Q: What is the starting design, and how does it sit on its target?

A: The target is a GNAT family protein from Actinomycetes: MKDFDSLRAWGGDLLRGEQVILRPVQPTDTSALAAWWNDTGEAILQQNRIAPRPTHHAESLFDSWSSNDSPGGFGYAIEDHQENLVGHVTLWGLALPARIGTLGIVIGPEYQDQGYGKDAMTIALRLAFEEMGAHKVELQVWEYNTRALGLYSSLGFVEEGRRRAAVFHQSRFYDQVQLGMLQEEYAAGRED

The starting design is a 92-residue minibinder: GKVTVTLGDLTVVVMLNMQDQVAVEVENADGDVASPADGQEVSLDADVFVRLDADSAEITVRDGDKTRVLEVSDEALVDPDKQGDYKVYDVN

The predicted pose of the binder on its target:
């Protein structure tokens, strides 16, 4: 009885944050997601190179990231309280024996710097660690993406290393920063 | 874009991740998942080996004396009109 009510509430709240919810991607989302992915000012902050794709190819990437048909990851649209699509979050690679998942997130440019990214990542970490049994969550960030580095530091991610001179822009090379969070670090940050 | 193929009792999924890298997942009938990297062999009911080239992925599944190879081009992972353009063949 007690476990029934508490687990039903857990399930009902699992994908809900303070400012956003995570929900399945709908067909009406993918054009906005593709436009954000193909925006070259945003692509340079996340992707390996600036190479925007035909719109329907970019849409197909988000479809494949959002199918939710594998226990090794997830992909969700991020929606605010006004039912606006504000971004997308995905986890992949959660597999035996190490149980390490990798996170990626896109927030639409007009929705950035409003706490949506932090709230969506908080939901994603809870899902990865508390529901999917992740041992570790990792992500990679280009060193010049100081907004993302600040966000991940605020969530408790720890720098683990760098892929030196891993991307080339405007005749210069930049490092890729490797960040991680262990289950025990996640649990310590969640003191009741 | 992703390619999903059943090889024996294994479901093999090949897709690009959000870092534009080819990722391979293998799931058995019990729901156990492995994610072999380039050049890595894993055992999940069968031996699964992954080789990644610049424009394609090759996944070899060896179950006893039976060996099957799945070949997936990068185009199949991105162009929705080409998701069926993978190849599966036996090797003996």
């Amino acid at each position: 009885m007690k476990d029934f009510d508490s687990l039903r509430a857990w399930g009902g709240d699992l994908l809900r944050g303070e400012q956003v919810i995570l929900r399945p991607v709908q067909p009406t989302d993918t054009s906005a997601l593709a436009a954000w992915w193909n925006d070259t000012g945003e692509a340079i902050l996340q992707q390996n190179r600036i190479a925007p794709r035909p719109t329907h190819h970019a849409e197909s990437l988000f479809d494949s990231w959002s199918s939710n048909d594998s226990p090794g990851g997830f992909g969700y649209a991020i929606e605010d309280h006004q039912e606006n699509l504000v971004g997308h979050v995905t986890l992949w690679g959660l597999a035996l024996p190490a149980r390490i998942g990798t996170l990626g997130i896109v927030i639409g440019p007009e929705y950035q710097d409003q706490g949506y990214g932090k709230d969506a990542m908080t939901i994603a970490l809870r899902l990865a660690f508390e529901e999917m049994g992740a041992h570790k969550v990792e992500l990679q960030v280009w060193e010049y993406n100081t907004r993302a580095l600040g966000l991940y530091s605020s969530l408790g991610f720890v720098e683990e290393g760098r892929r030196r001179a891993a991307v080339f822009h405007q005749s210069r090379f930049y490092d890729q920063v490797q960040l991680g969070m262990l289950q025990e670090e996640y649990a310590a940050g969640r003191e009741d | 874009g992703k390619v999903t193929v059943t090889l024996g009792d294994l479901t093999v999924v090949v897709m690009l991740n959000m870092q534009d890298q080819v990722a391979v997942e293998v799931e058995n009938a019990d729901g156990d998942v492995a994610s072999p990297a380039d050049g890595q062999e894993v055992s999940l009911d069968a031996d699964v080996f992954v080789r990644l080239d610049a424009d394609s992925a090759e996944i070899t599944v060896r179950d006893g004396d039976k060996t099957r190879v799945l070949e997936v081009s990068d185009e199949a992972l991105v162009d929705p009109d080409k998701q069926g353009d993978y190849k599966v063949y036996d090797v003996n």

All structures and binding effects here are computed, not measured, and may be mistaken. Binder M18 projects from a loop into a pocket lined by target W37, W65, T90, W92 and G104 to V106. Binder G1 and K2 meet target S60, S64, S67 and D69, while binder V78 to P80 lie along target R53, H56, H57 and S60. Each mutant is compared with the parent, the best design so far.

Q: Is binding worse or better with N17→W, A34→I and P80→S?

A: Far worse, by prediction, with no reliable placement on the target. In the parent, N17 rests against target W92, A34 grazes target A95 and L96, and P80 lies against target H56, H57 and S60. Crowding or a loosened loop could be responsible.

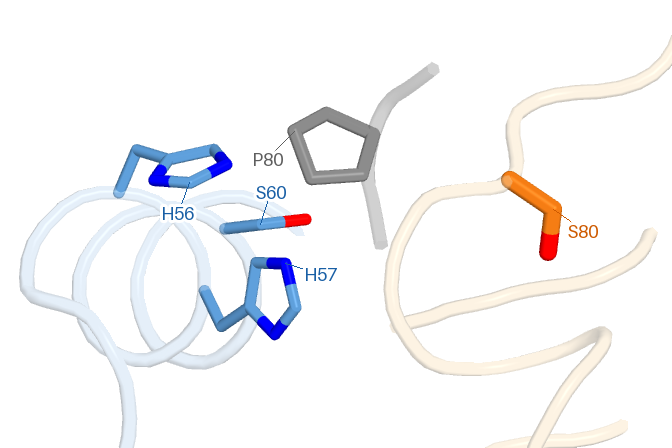
P80→S on the parent's pose near target H56, H57 and S60, with old side chains gray, new ones orange and target residues blue. The close-ups each come from a single predicted structure, whose polar contacts are dashed; a bond that most other predictions lack is treated as absent in the text.

Q: What happens to affinity with A29→D?

A: Predicted affinity holds steady, and the parent stays. Neither side chain keeps contact with the target, so this loop probably has room for a charge.

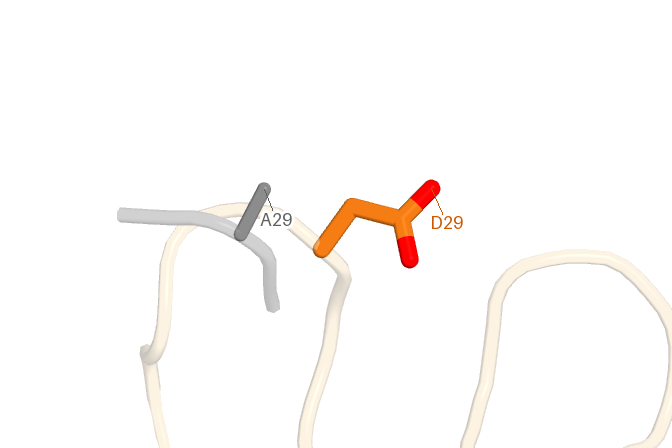
A29→D, with no target residue near enough to draw.

Q: Do K2→I, N17→A and E25→Y make a tighter or looser binder?

A: Much looser in the prediction, which finds no dependable pose. Isoleucine cannot make K2's salt bridge to target D69 or its hydrogen bond to target S67. Alanine offers target W92 less surface, and tyrosine replaces a hydrogen-bond partner of target S70. Their effects cannot be separated.

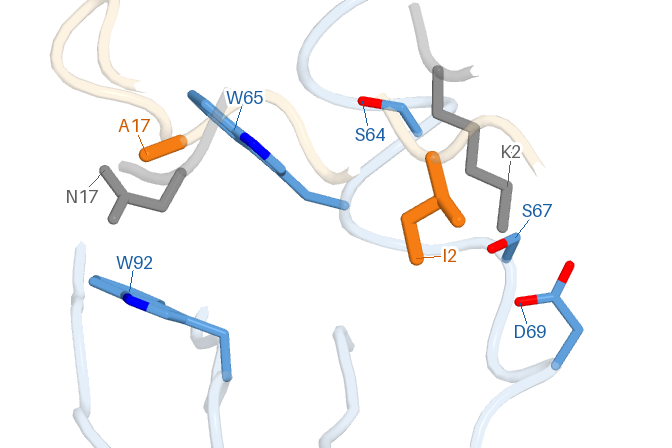
K2→I and N17→A on the parent's pose, with target S67, D69 and W92.

Q: Imagine only L77→A changes. How does affinity compare?

A: It is predicted to be far lower, and the pose becomes uncertain. L77 only brushes target L61, so contacts hardly explain this. The leucine may brace the binder's helix beside V78 to P80.

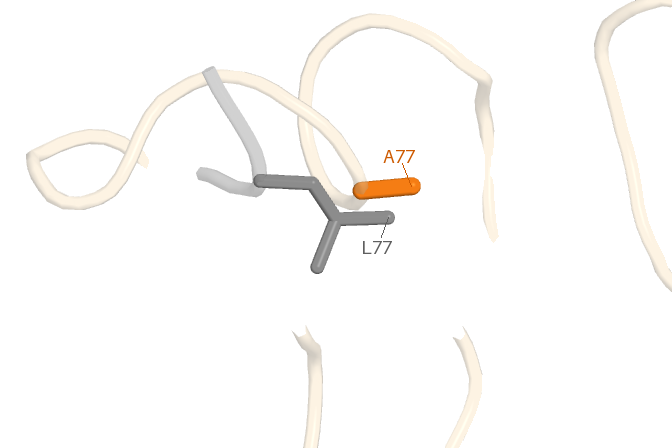
L77→A, with no target residue in drawing range.

Q: How does a mutant with K2→V, V33→G and A34→L stack up?

A: Far behind in predicted binding, without a trustworthy pose. K2's charge is gone, and A34 grows beside target A95 and L96. V33 touches target P71 and shares a backbone hydrogen bond with target L96; glycine could loosen that strand.

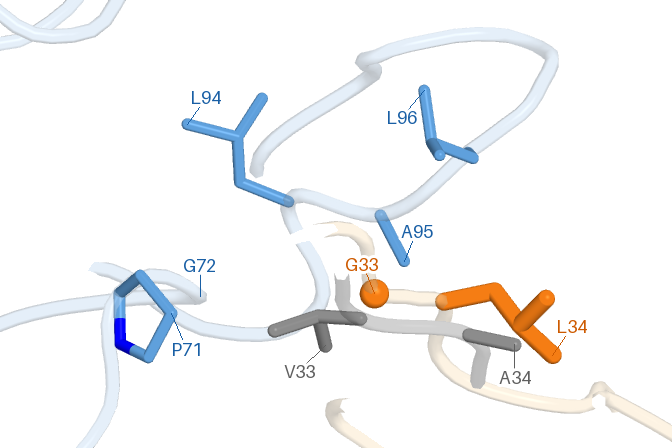
V33→G and A34→L on the parent's pose, near target P71, A95 and L96.

Q: How does M15→F affect the binder?

A: It probably matches the parent in computed binding and is not kept. Methionine skims target S64 and W65, whereas phenylalanine leans on target W92, apparently an even exchange.

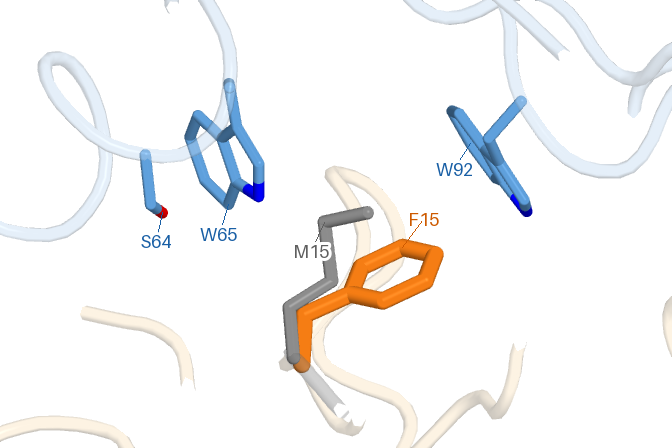
M15→F among target S64, W65 and W92.

Q: Is binding worse or better with N17→V and E25→P?

A: Predicted binding is much worse, with no settled pose. Both residues making way had partners, target W92 for N17 and target S70 for E25. Proline also lacks a backbone NH and may disrupt the binder's strand.

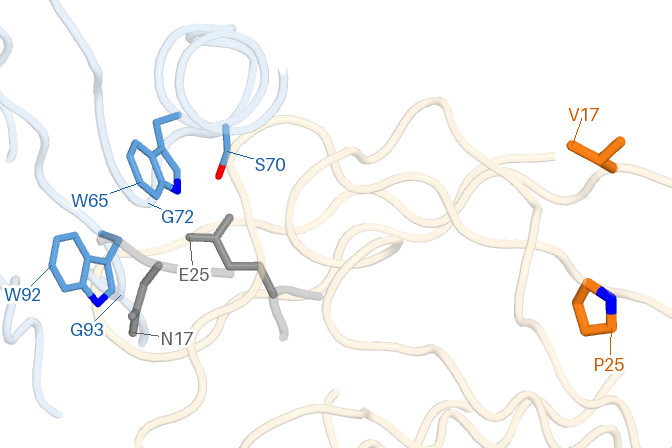
N17→V and E25→P on the parent's pose, near target S70 and W92.

Q: What happens to affinity with A23→V, D32→E and E75→D?

A: Expected affinity stays about level, so the parent remains. V23 just reaches target W92, E32 gives up a faint contact with target L96, and neither residue at 75 holds the target. These conservative substitutions seem to alter little.

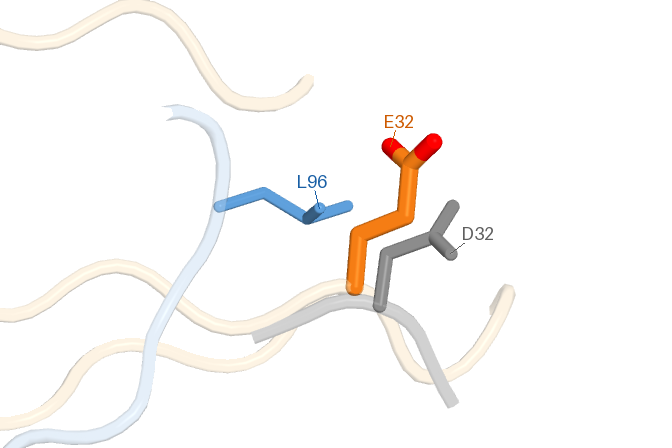
D32→E beside target L96.

Q: Is the D20→E mutant tighter or looser?

A: Tighter, as modelled, and it becomes the parent. Aspartate forms a salt bridge with target R53; glutamate instead lies against target W37 and Q47. Its extra methylene plausibly reaches a better resting place. The gain comes despite binder M18 and Q19 slipping off target W92 and binder V33 losing its backbone bond to target L96.

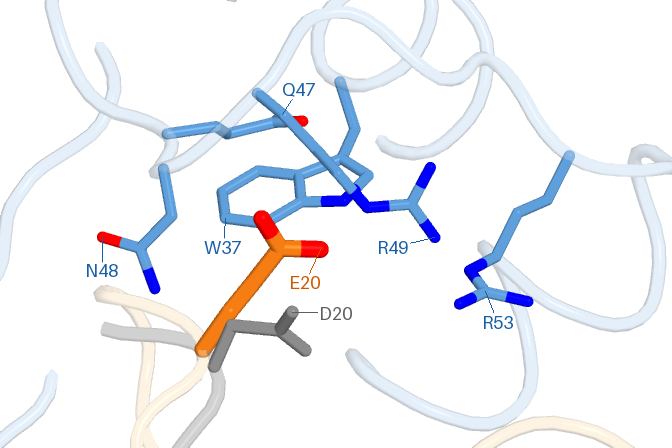
D20→E with target W37, Q47 and R53.

Q: Suppose the sole difference is E20→K. How does affinity compare?

A: Computed affinity is far lower, and no convincing pose emerges. Lysine reverses the charge of the residue touching target W37 and Q47. With target R49 and R53 in this region, repulsion is a likely reason.

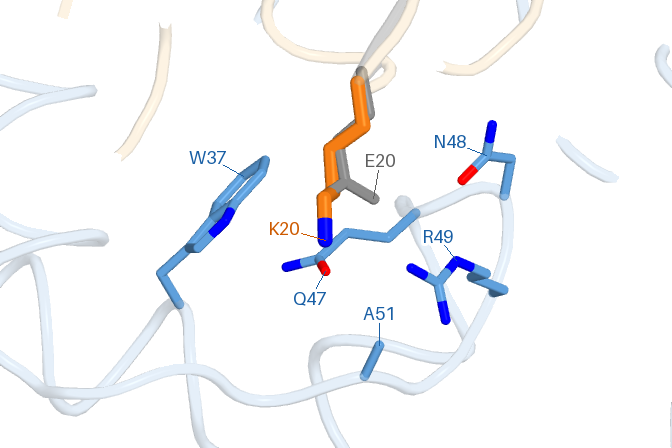
E20→K near target W37, Q47 and R49.

Q: Where do M15→H and E25→Q stand against the parent?

A: Far behind it in predicted binding. H15 loses methionine's light touch on target S64 and W65, while Q25 keeps the hydrogen bond to target S70. Such small contact changes explain little; lost hydrophobicity at 15 or lost charge at 25 might matter.

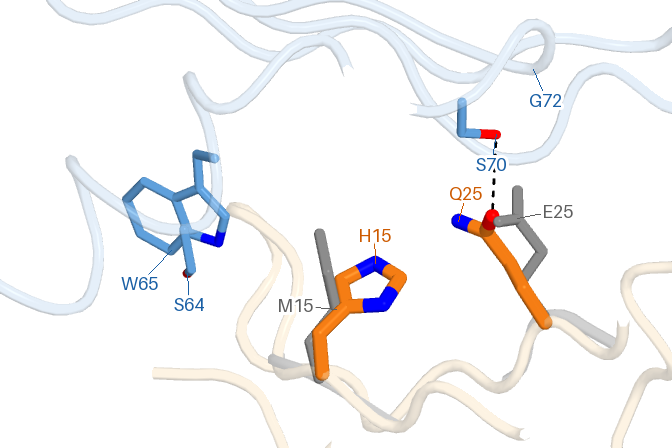
M15→H and E25→Q with target S64, W65 and S70.

Q: What is the effect of Q19→N with D79→N?

A: The mutant probably outperforms the parent in predicted binding, and replaces it. The shorter N19 gives up a hydrogen bond to target Q140 but still touches it, keeps its backbone bond to target N48, and gains target W92. N79 preserves the hydrogen bond to target H57. Binder M18 also regains target W92, and binder D81 bonds to target H56. Either substitution could be responsible.

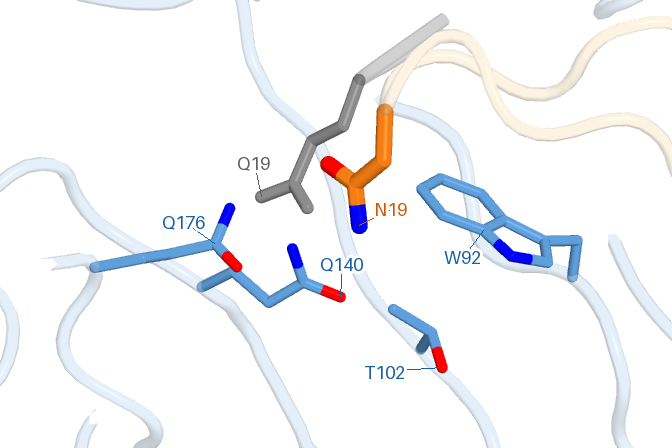
Q19→N with target W92 and Q140.

Q: Is binding worse or better with G1→A and N19→S?

A: Far worse in the model, which cannot place the binder with confidence. G1 holds target S60 through its backbone, as alanine also could. Serine may be too short to span target W92 and Q140, though this pair cannot show that.

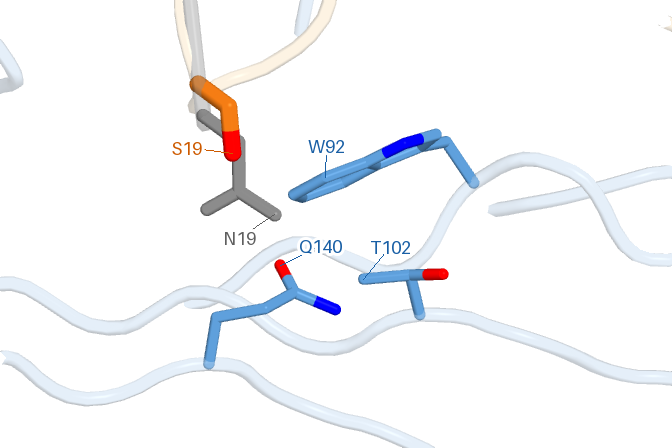
N19→S near target W92 and Q140.

Q: What happens to affinity with G1→A, L16→Q and V61→I?

A: Predicted affinity barely moves, and the parent stays. A1 keeps the backbone bonds to target S60, Q16 keeps the one to target W65, and position 61 remains off the interface. Since A1 is tolerated here, N19→S looks the likelier cause of the previous drop.

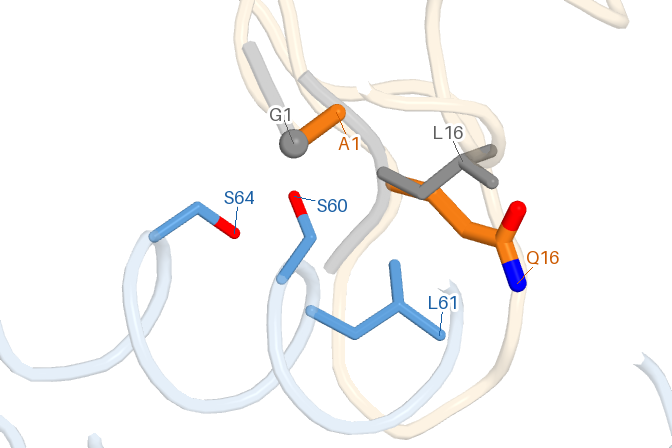
G1→A and L16→Q near target S60, L61 and S64.

Q: Is L16→Q alone tighter or looser?

A: Neither; modelled affinity matches the parent, which is retained. The backbone bond to target W65 survives, which may explain why the side chain matters little. Losing binder M15's contacts and binder N19's bond to target N48 brings no evident net cost.

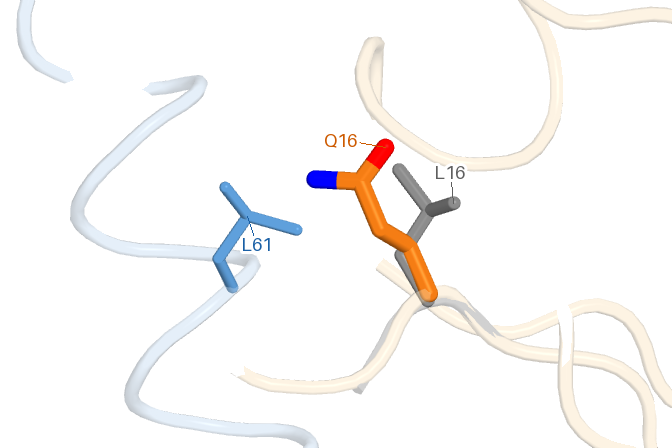
L16→Q beside target L61.

Q: Imagine N17→R, E75→V and P80→Y together. How does affinity compare?

A: Far lower, by prediction, with the pose in doubt. In this parent E75 forms a salt bridge with target R53, which valine cannot. Arginine beside target W92 and tyrosine beside target H56, H57 and S60 may also be too bulky.

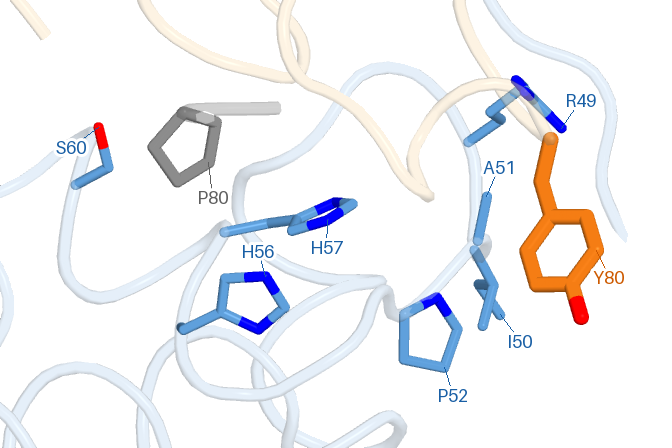
P80→Y on the parent's pose, near target H56, H57 and S60.

Q: How does S35→R stack up?

A: Behind the parent in expected binding. Serine only grazes target A95, whereas arginine lies across target G93 and A95 and hydrogen bonds to target S70 and the L94 backbone. Meanwhile binder M15 loses target W65 and binder N19 its bond to target N48. The L16→Q mutant tolerates similar losses, so the contacts leave this unexplained.

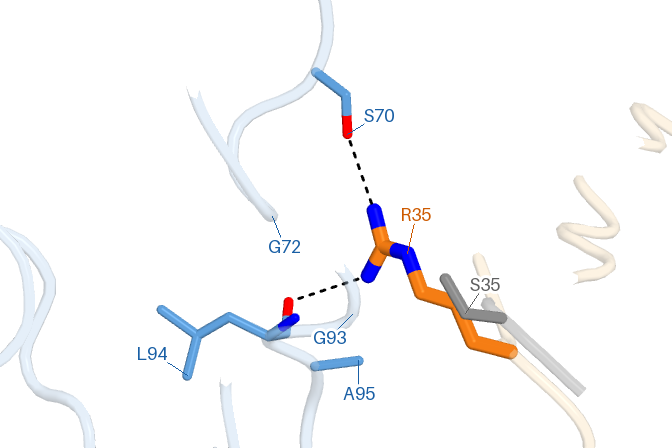
S35→R with target S70, G93, L94 and A95.

Q: How do G1→A, A23→E and D53→L affect the binder?

A: This mutant probably binds better than the parent, by prediction, and takes its place. A1 adds a backbone hydrogen bond to target S64, and the longer E23 reaches target W92. Binder position 53 has no lasting target contact before or after. No substitution is isolated, so none earns sole credit.

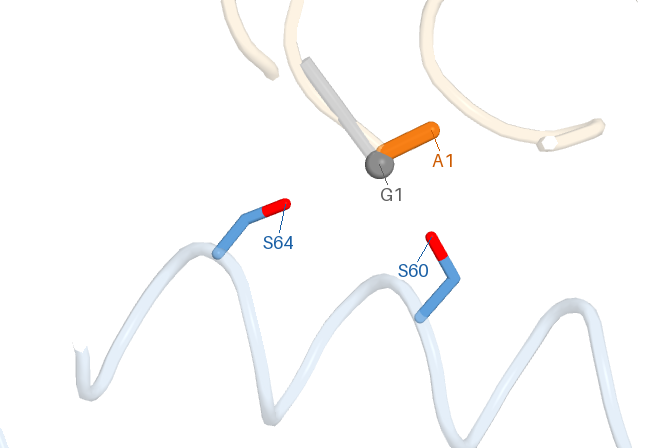
G1→A with target S60 and S64.

Q: Which design is best overall?

A: That mutant, predicted to bind far better than the start, with a confidently modelled interface. It carries G1→A, Q19→N, D20→E, A23→E, D53→L and D79→N: AKVTVTLGDLTVVVMLNMNEQVEVEVENADGDVASPADGQEVSLDADVFVRLLADSAEITVRDGDKTRVLEVSDEALVNPDKQGDYKVYDVN

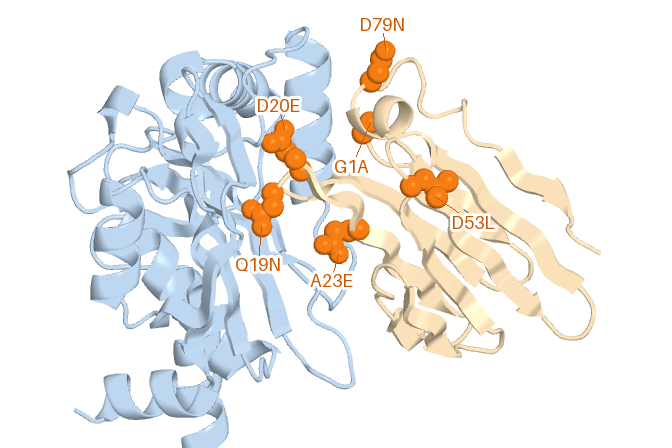
The final complex, target pale blue and binder pale orange, with side chains that differ from the start as orange spheres.

Q: What does this target want from a binder?

A: The predictions favor a hydrophobic M18 in the pocket between target W37, W65 and W92, though it is never varied. Around it they favor modest polar side chains, N17 and N19, against target W92, and glutamate at 20 against target W37 and Q47, the only gain traced to a single substitution. E23 also covers target W92.

Farther out, the favored design has a small first residue bonding to target S60, a positive K2 for target D69, E25 for target S70, a negative E75 for target R53, and N79 to D81 along target H56 and H57. Positions 16 and 29 accept polar replacements, and 15 accepts phenylalanine.

The predictions argue against lysine at 20, alanine at 77 and arginine at 35, despite that arginine's extra contacts. Serine at 19 and changes at 2, 17, 25, 33, 34 or 80 are also suspect, although these fare badly only in combinations.